# Mutating a minibinder against a Lachnospiraceae phage tail protein

The target is a phage tail protein from Lachnospiraceae, or possibly one domain of it.

Target sequence: MKYTISDVHRKKIAQATHSAGKIATVAQIALGTGGVDGSGNVKTPAGSATKLTAEVIRRAYTASEKVDDACYEYALVLAENECVGSKISEMMLIDSEGDPICFLNFLPKQKDDIKETYRIRNHYS

Starting binder sequence: QELKDPSKLLKYQEQFQGYPGFAEAMREYGKKKGISKKFVKKVLEEIVFDVGNADEYSLEDFLIEFEKQAGKKISKEEAEKDAKEIEEKMKKQ

Here is the predicted structure of the unmutated complex.
């Protein structure tokens, strides 16, 4: 897995901590199939990216959970018949203003014909 | 059967869930071990990304926790053997 915090999100953090402002909350998860190159190697996401390489779905997260004081988990539930056969290899978190938070690229997981829950935890460890 | 402590299992799954044939290998493994199809399905329903965690785990470690969550017990020696068999099956995909 390769993970990159977006340049936009980094700017928002810097501005919020300078001006005592609020940062936009996590709102959506996007999944896509473009996280690997033509040789099957996991690509490093560019911080300058604003969208996934090959987005197949974008949706408000289905559930969230506090894992600890420095970690929340966000989940997207794909129904039994959603995206079946797609080789999912990239994910993006999107804030309440529609801006990217972070990008993940990973080894392809082909969506089976069962319910699948895609969970992301961001540990500050 | 429900996952007794899903957080413990989920930390292992990230490293293996993306291998071709993992789902079928786990279905076959559950059948071999007398672990219910419902429990295996519950495990396979979870696709987990644990960002910022630098820990690496073996498939052996996953199998020990997987059987524990299924209400079973497996020796380290048996888990090591089974992990090699599963890795071999995943390579045939």
């Amino acid at each position: 897995m390769k993970y990159t915090i977006s340049d936009v999100h980094r700017k928002k953090i810097a501005q919020a901590t300078h001006s005592a402002g609020k940062i936009a909350t996590v709102a959506q998860i996007a999944l896509g199939t473009g996280g690997v190159d033509g040789s099957g190697n996991v690509k490093t996401p560019a911080g300058s990216a604003t969208k996934l390489t090959a987005e197949v779905i974008r949706r408000a997260y289905t559930a969230s959970e506090k894992v600890d004081d420095a970690c929340y988990e966000y989940a997207l539930v794909l129904a039994e018949n959603e995206c079946v056969g797609s080789k999912i290899s990239e994910m993006m978190l999107i804030d309440s203003e529609g801006d990217p938070i972070c990008f993940l690229n990973f080894l392809p997981k082909q969506k089976d014909d069962i319910k699948e829950t895609y969970r992301i935890r961001n540990h500050y460890s | 059967q429900e996952l007794k402590d899903p957080s413990k299992l989920l930390k292992y799954q990230e490293q293996f869930q993306g291998y071709p044939g993992f789902a079928e290998a786990m279905r076959e493994y559950g059948k071999k071990k007398g672990i219910s199809k419902k429990f295996v399905k519950k495990v396979l329903e979870e696709i987990v990304f644990d960002v910022g965690n630098a820990d690496e785990y073996s498939l052996e470690d996953f199998l020990i926790e997987f059987e524990k969550q299924a209400g079973k017990k497996i020796s380290k020696e048996e888990a090591e053997k089974d992990a090699k068999e599963i890795e071999e099956k995943m390579k045939k995909q």

All structures and outcomes here are computed predictions, with nothing measured in a lab.

Trial 1. Mutating L to F at position 10, in the binder's first helix, increases predicted affinity. The leucine only grazes target R119 and R121, whereas the phenylalanine rests against both and against target E73. A flat ring probably offers the long arginine side chains more surface to lie on. Binder I47 and V48 also gain contacts with target E116 and R119, respectively. This variant becomes the current lead.

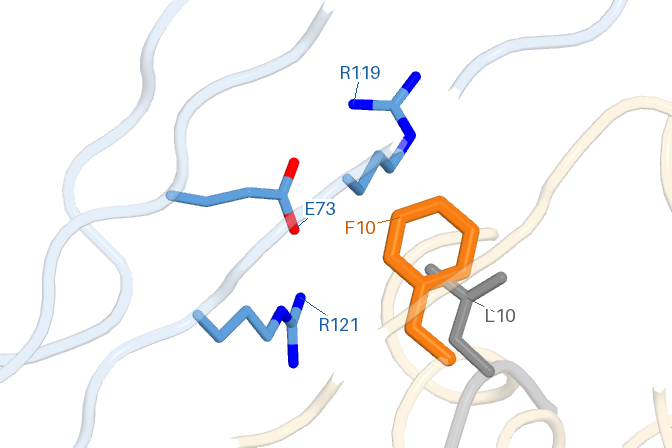
L to F at position 10, with the old side chain in gray, the new one in orange, and target E73, R119 and R121 in blue. The close-ups each come from a single predicted structure, whose polar contacts are dashed; the description keeps to bonds found in a majority of the models.

Trial 2. With A to P at position 54, predicted affinity stays about the same. Neither residue makes a lasting contact with the target, and this binder loop seems to accept proline's stiffer backbone without benefiting from it. The current lead keeps A54.

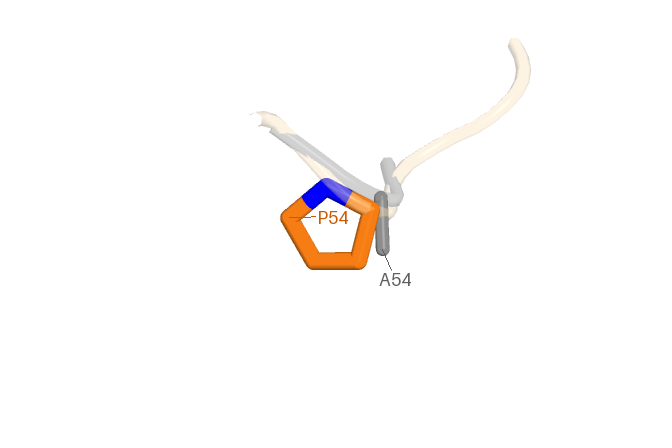
A to P at position 54, with no target residue near enough to be drawn.

Trial 3. E to Q at position 14, in the first helix, is predicted to be helpful. The glutamate brushes target M1, the glutamine has no steady partner in this model, and binder I47 loses its contact with target E116. The mutation removes a negative charge, but the contacts do not explain the gain. Q14 is carried forward.

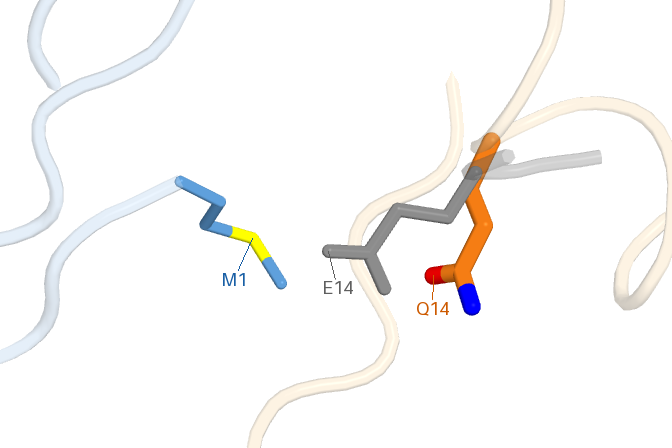
E to Q at position 14, shown with target M1.

Trial 4. After I to K at position 47, predicted affinity falls sharply. In the current lead, I47 sits in the binder's strand, forming backbone hydrogen bonds with target T117 and R119 while its side chain lies against target K109 and Y118. The variant cannot be placed reliably on the target, so its contacts are unknown. A positive charge is plausibly unwelcome in a snug site beside a target lysine. I47 stays.

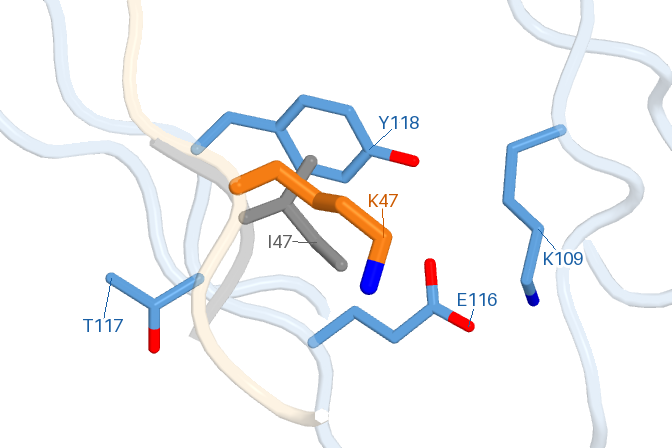
I to K at position 47, shown with target K109, E116, T117 and Y118.

Trial 5. A binder carrying E to K at position 46 is predicted to bind far worse. E46, also in the binder's strand, forms a salt bridge with target R119. No dependable model of the complex emerges with lysine, but reversing the charge would be expected to turn that attraction into repulsion. The mutation is dropped.

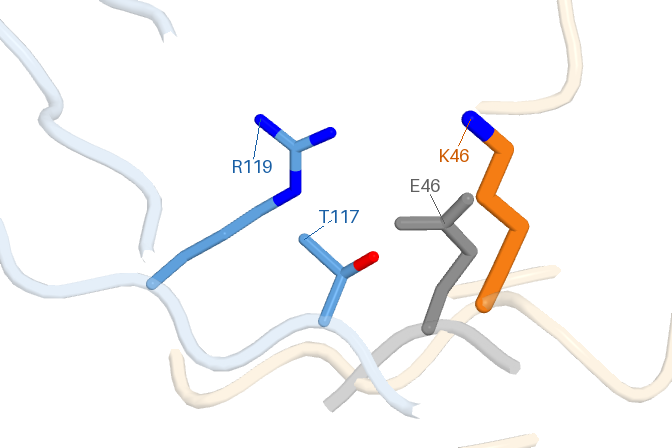
E to K at position 46, shown with target T117 and R119.

Trial 6. D to Q at position 50 decreases predicted affinity by a wide margin. The aspartate, at the end of the binder's strand, lies against target R121 and hydrogen bonds to target H123. How the variant would sit on the target is uncertain. Glutamine can also form hydrogen bonds, so the loss suggests that aspartate's negative charge or shorter reach matters here. The current lead is unchanged.

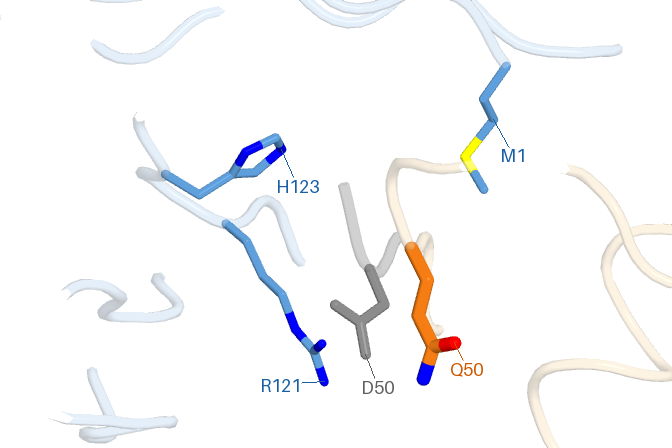
D to Q at position 50, shown with target M1, R121 and H123.

Trial 7. Two mutations come together, K to S at position 41 and V to W at position 48, and predicted affinity falls. In the third helix, the short serine gives up the lysine's contact with target I114. In the strand, tryptophan keeps the valine's contact with target R119 and adds target R121. Binder I47, F49 and V51 pick up target E116, Y118 and N122, respectively, but binder F10 loses target R119 and I47 loses target K109. Either mutation could be responsible, and neither is kept.

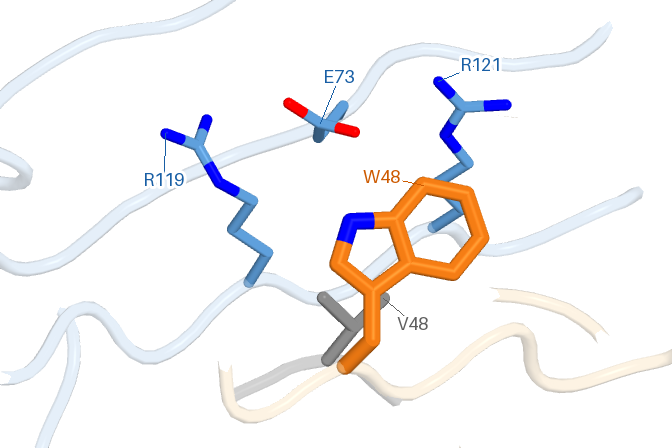
V to W at position 48, shown with target E73, R119 and R121.

Trial 8. Changing G to H at position 18, in a binder loop, raises predicted affinity. Glycine has no side chain and only skims target P108, while histidine settles against target L107. The ring likely helps by extending the interface onto this target loop. Elsewhere, binder I47 regains target E116 and binder V48 loses target R119. H18 joins the current lead.

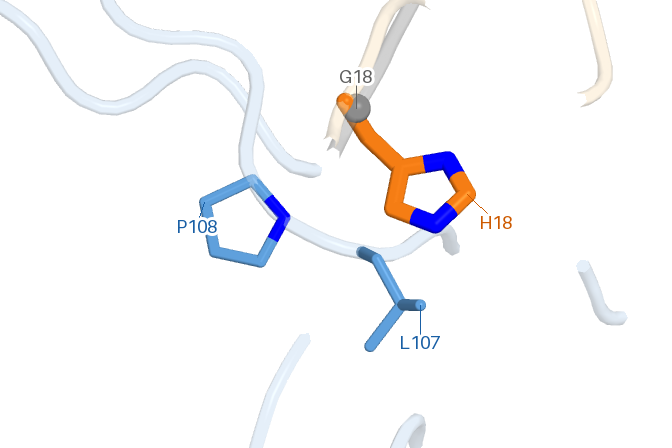
G to H at position 18, shown with target L107 and P108.

Trial 9. With L to M at position 59, the design is predicted to bind better. This position in the fourth helix has no steady contact with the target before or after, so the interface offers no explanation. An effect on the binder's own packing is possible. M59 is retained.

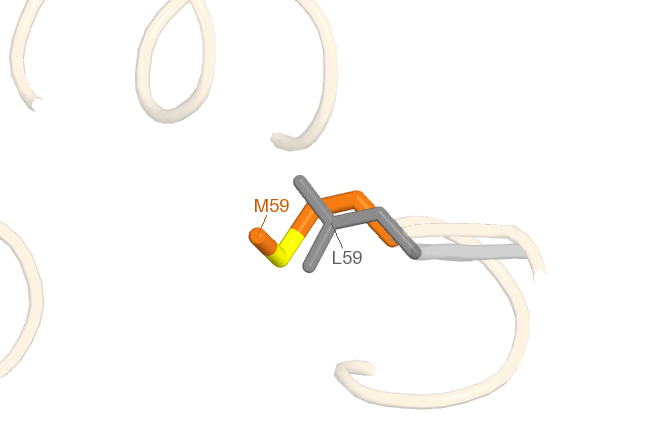
L to M at position 59, with no target residue close enough to appear.

Trial 10. H to F at position 18 is predicted to be very harmful. Histidine touches only target L107, whereas phenylalanine reaches target F106 and K109 as well. Binder F49 gains target Y118, and binder I47 loses target E116. These contacts do not account for so large a loss, although the site may prefer a smaller, more polar ring. Touching more of the target is evidently no guarantee of a better prediction, and H18 remains.

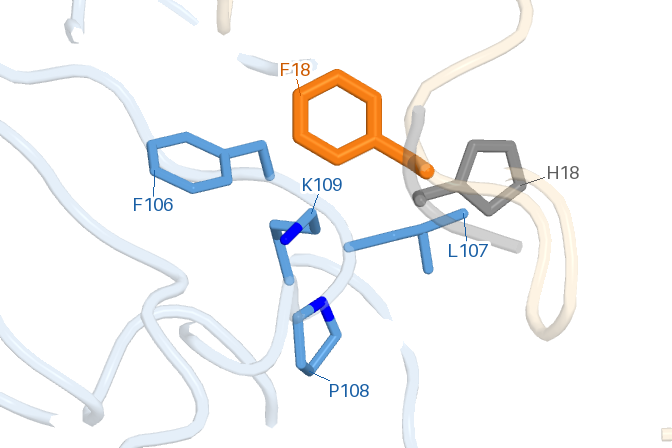
H to F at position 18, shown with target F106, L107, P108 and K109.

Trial 11. D to A at position 50 makes predicted affinity fall steeply. Alanine loses the aspartate's contacts with target R121 and H123 and merely grazes target M1. Binder F10 also comes away from target R119 and R121, and binder F49 loses its backbone hydrogen bond to R121, though it gains target Y118. The aspartate thus appears to hold neighboring parts of the interface in place, and it is kept.

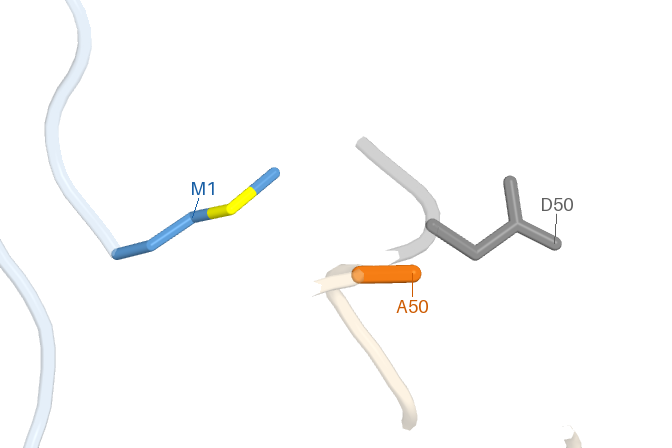
D to A at position 50, shown with target M1 and with the old binder laid onto the new pose.

Trial 12. Following V to G at position 51, predicted affinity decreases. The valine, in the loop just past the binder's strand, nestles among target Y3, L104 and I120. Glycine preserves the backbone hydrogen bond to target R121 but leaves that hydrophobic patch uncovered, which is the likely cost. Binder F10 also loses its contact with R121. The current lead keeps V51.

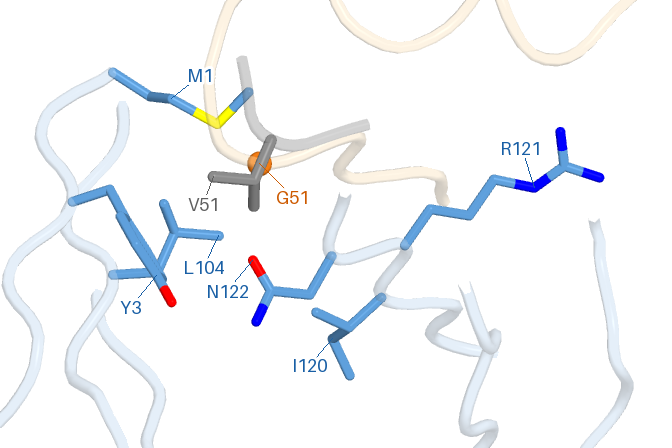
V to G at position 51, shown with target M1, Y3, L104, I120, R121 and N122.

Trial 13. F to M at position 49 is predicted to be harmless, with no clear gain. Like phenylalanine, methionine lies against target M1, M91, L104 and F106 and forms backbone hydrogen bonds with target R119 and R121. It also reaches target Y118. This strand position seems content with a large hydrophobic side chain, aromatic or not. F49 stays in the current lead.

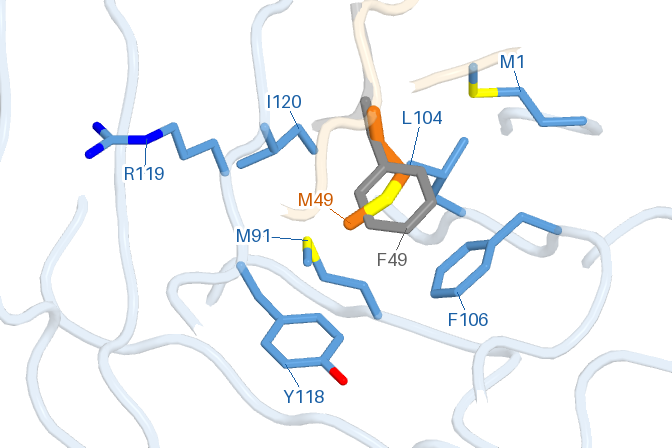
F to M at position 49, shown with target residues including M1, M91, L104, F106 and Y118.

Trial 14. Combining E to K at position 45 with D to P at position 50 gives a design predicted to bind much worse. Binder E45, in the third helix, lies along target K115 in a salt bridge and makes a backbone hydrogen bond with target T117. Lysine would put like charges together there, while proline would remove the aspartate side chain that meets target R121 and H123 and could distort the strand. The variant has no trustworthy placement, and the two effects cannot be separated. Both mutations are discarded.

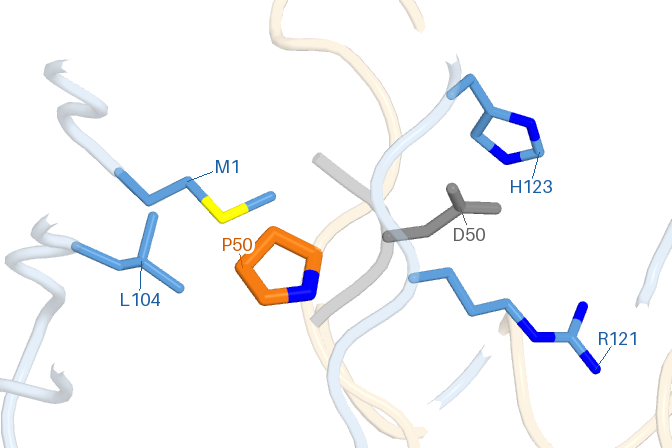
D to P at position 50, with the variant laid onto the earlier design's pose beside target M1, L104, R121 and H123.

Trial 15. V to D at position 51 lowers predicted affinity. The aspartate still touches target Y3, meets target M1 and hydrogen bonds to target H123, but abandons target L104 and I120. Binder F49 loses its backbone hydrogen bonds to target R119 and R121, and binder F10 parts from R121. As with glycine, the hydrophobic patch seems poorly served, and a new polar contact does not compensate. V51 remains.

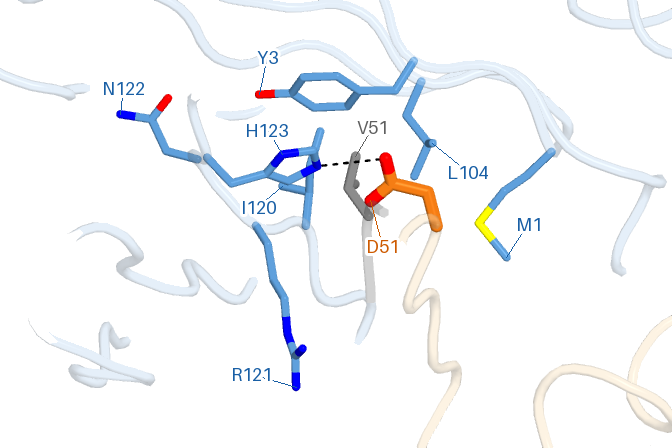
V to D at position 51, shown with target residues including M1, Y3, L104, I120 and H123.

Trial 16. When A to N at position 23 is paired with I to V at position 47, predicted affinity rises. In the second helix, asparagine turns alanine's glancing contact with target D112 into a hydrogen bond. The salt bridge from binder R27 to D112, seen in the starting design, also returns. Valine keeps isoleucine's contacts with target K109, E116 and Y118 and its backbone hydrogen bonds, while binder F49 loses target M1. The bonds to D112 are a plausible cause, but neither mutation is tested alone. Both enter the current lead.

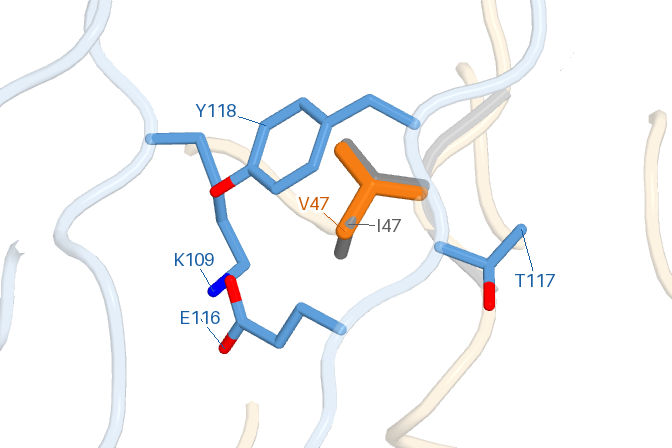
I to V at position 47, shown with target K109, E116, T117 and Y118.

Trial 17. V to A at position 47 and D to N at position 50 are together predicted to be strongly harmful. Alanine still touches target K109 and Y118 but loses target E116 and the backbone hydrogen bond to target R119. Asparagine rests on target L104 instead of R121 and H123. Binder Q17 gains target K109, but binder F10 and the F49 backbone let go of target R121, and binder V51 leaves target Y3. The result fits a need for charge at position 50, although the smaller residue at 47 may contribute. Neither mutation is kept.

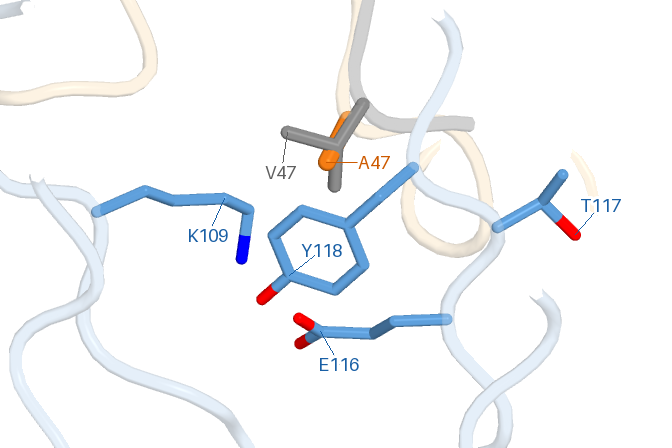
V to A at position 47, shown with target K109, E116, T117 and Y118.

The best design overall comes from trial 16 and is predicted to bind far better than the start, with a confidently modelled interface. It carries L to F at position 10, E to Q at position 14, G to H at position 18, A to N at position 23, I to V at position 47 and L to M at position 59.

Final binder sequence: QELKDPSKLFKYQQQFQHYPGFNEAMREYGKKKGISKKFVKKVLEEVVFDVGNADEYSMEDFLIEFEKQAGKKISKEEAEKDAKEIEEKMKKQ

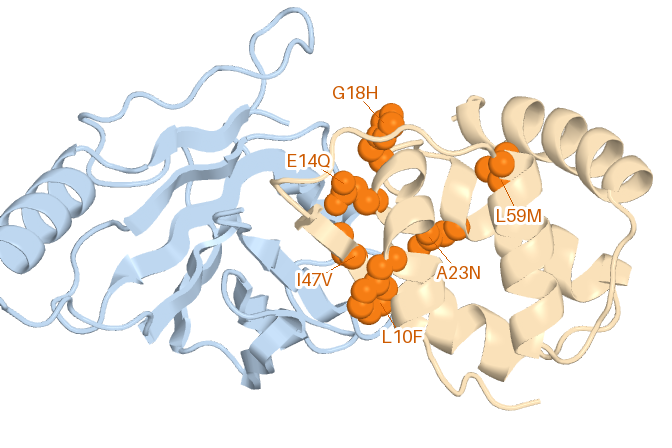
The whole final complex, with the target in pale blue, the binder in pale orange and the side chains that differ from the start as orange spheres.

Against this target, the predictions favor a binder whose residues 45 to 51 pair, backbone to backbone, with target T117, R119 and R121. Alternating side chains along this stretch are hydrophobic. Position 47 suits V or I against target K109 and Y118, position 49 suits F or M against target M91, L104 and F106, and position 51 suits V against target Y3, L104 and I120. Acidic residues complement the target's basic ones: binder E45 meets target K115, E46 meets R119, and D50 meets R121 and H123. Every variant that replaces D50 is predicted to bind far worse.

Around the strand, the favored design has an aromatic F10 on target R119 and R121, a polar H18 ring on target L107, K41 on target I114, and N23 and R27 bonding to target D112. Binder Q14, which touches target M1 in the final model, and M59 are favored for unclear reasons. The predictions argue against lysine at 46 or 47, phenylalanine at 18, and glycine or aspartate at 51, and against trading the strand's backbone hydrogen bonds for new side chain contacts.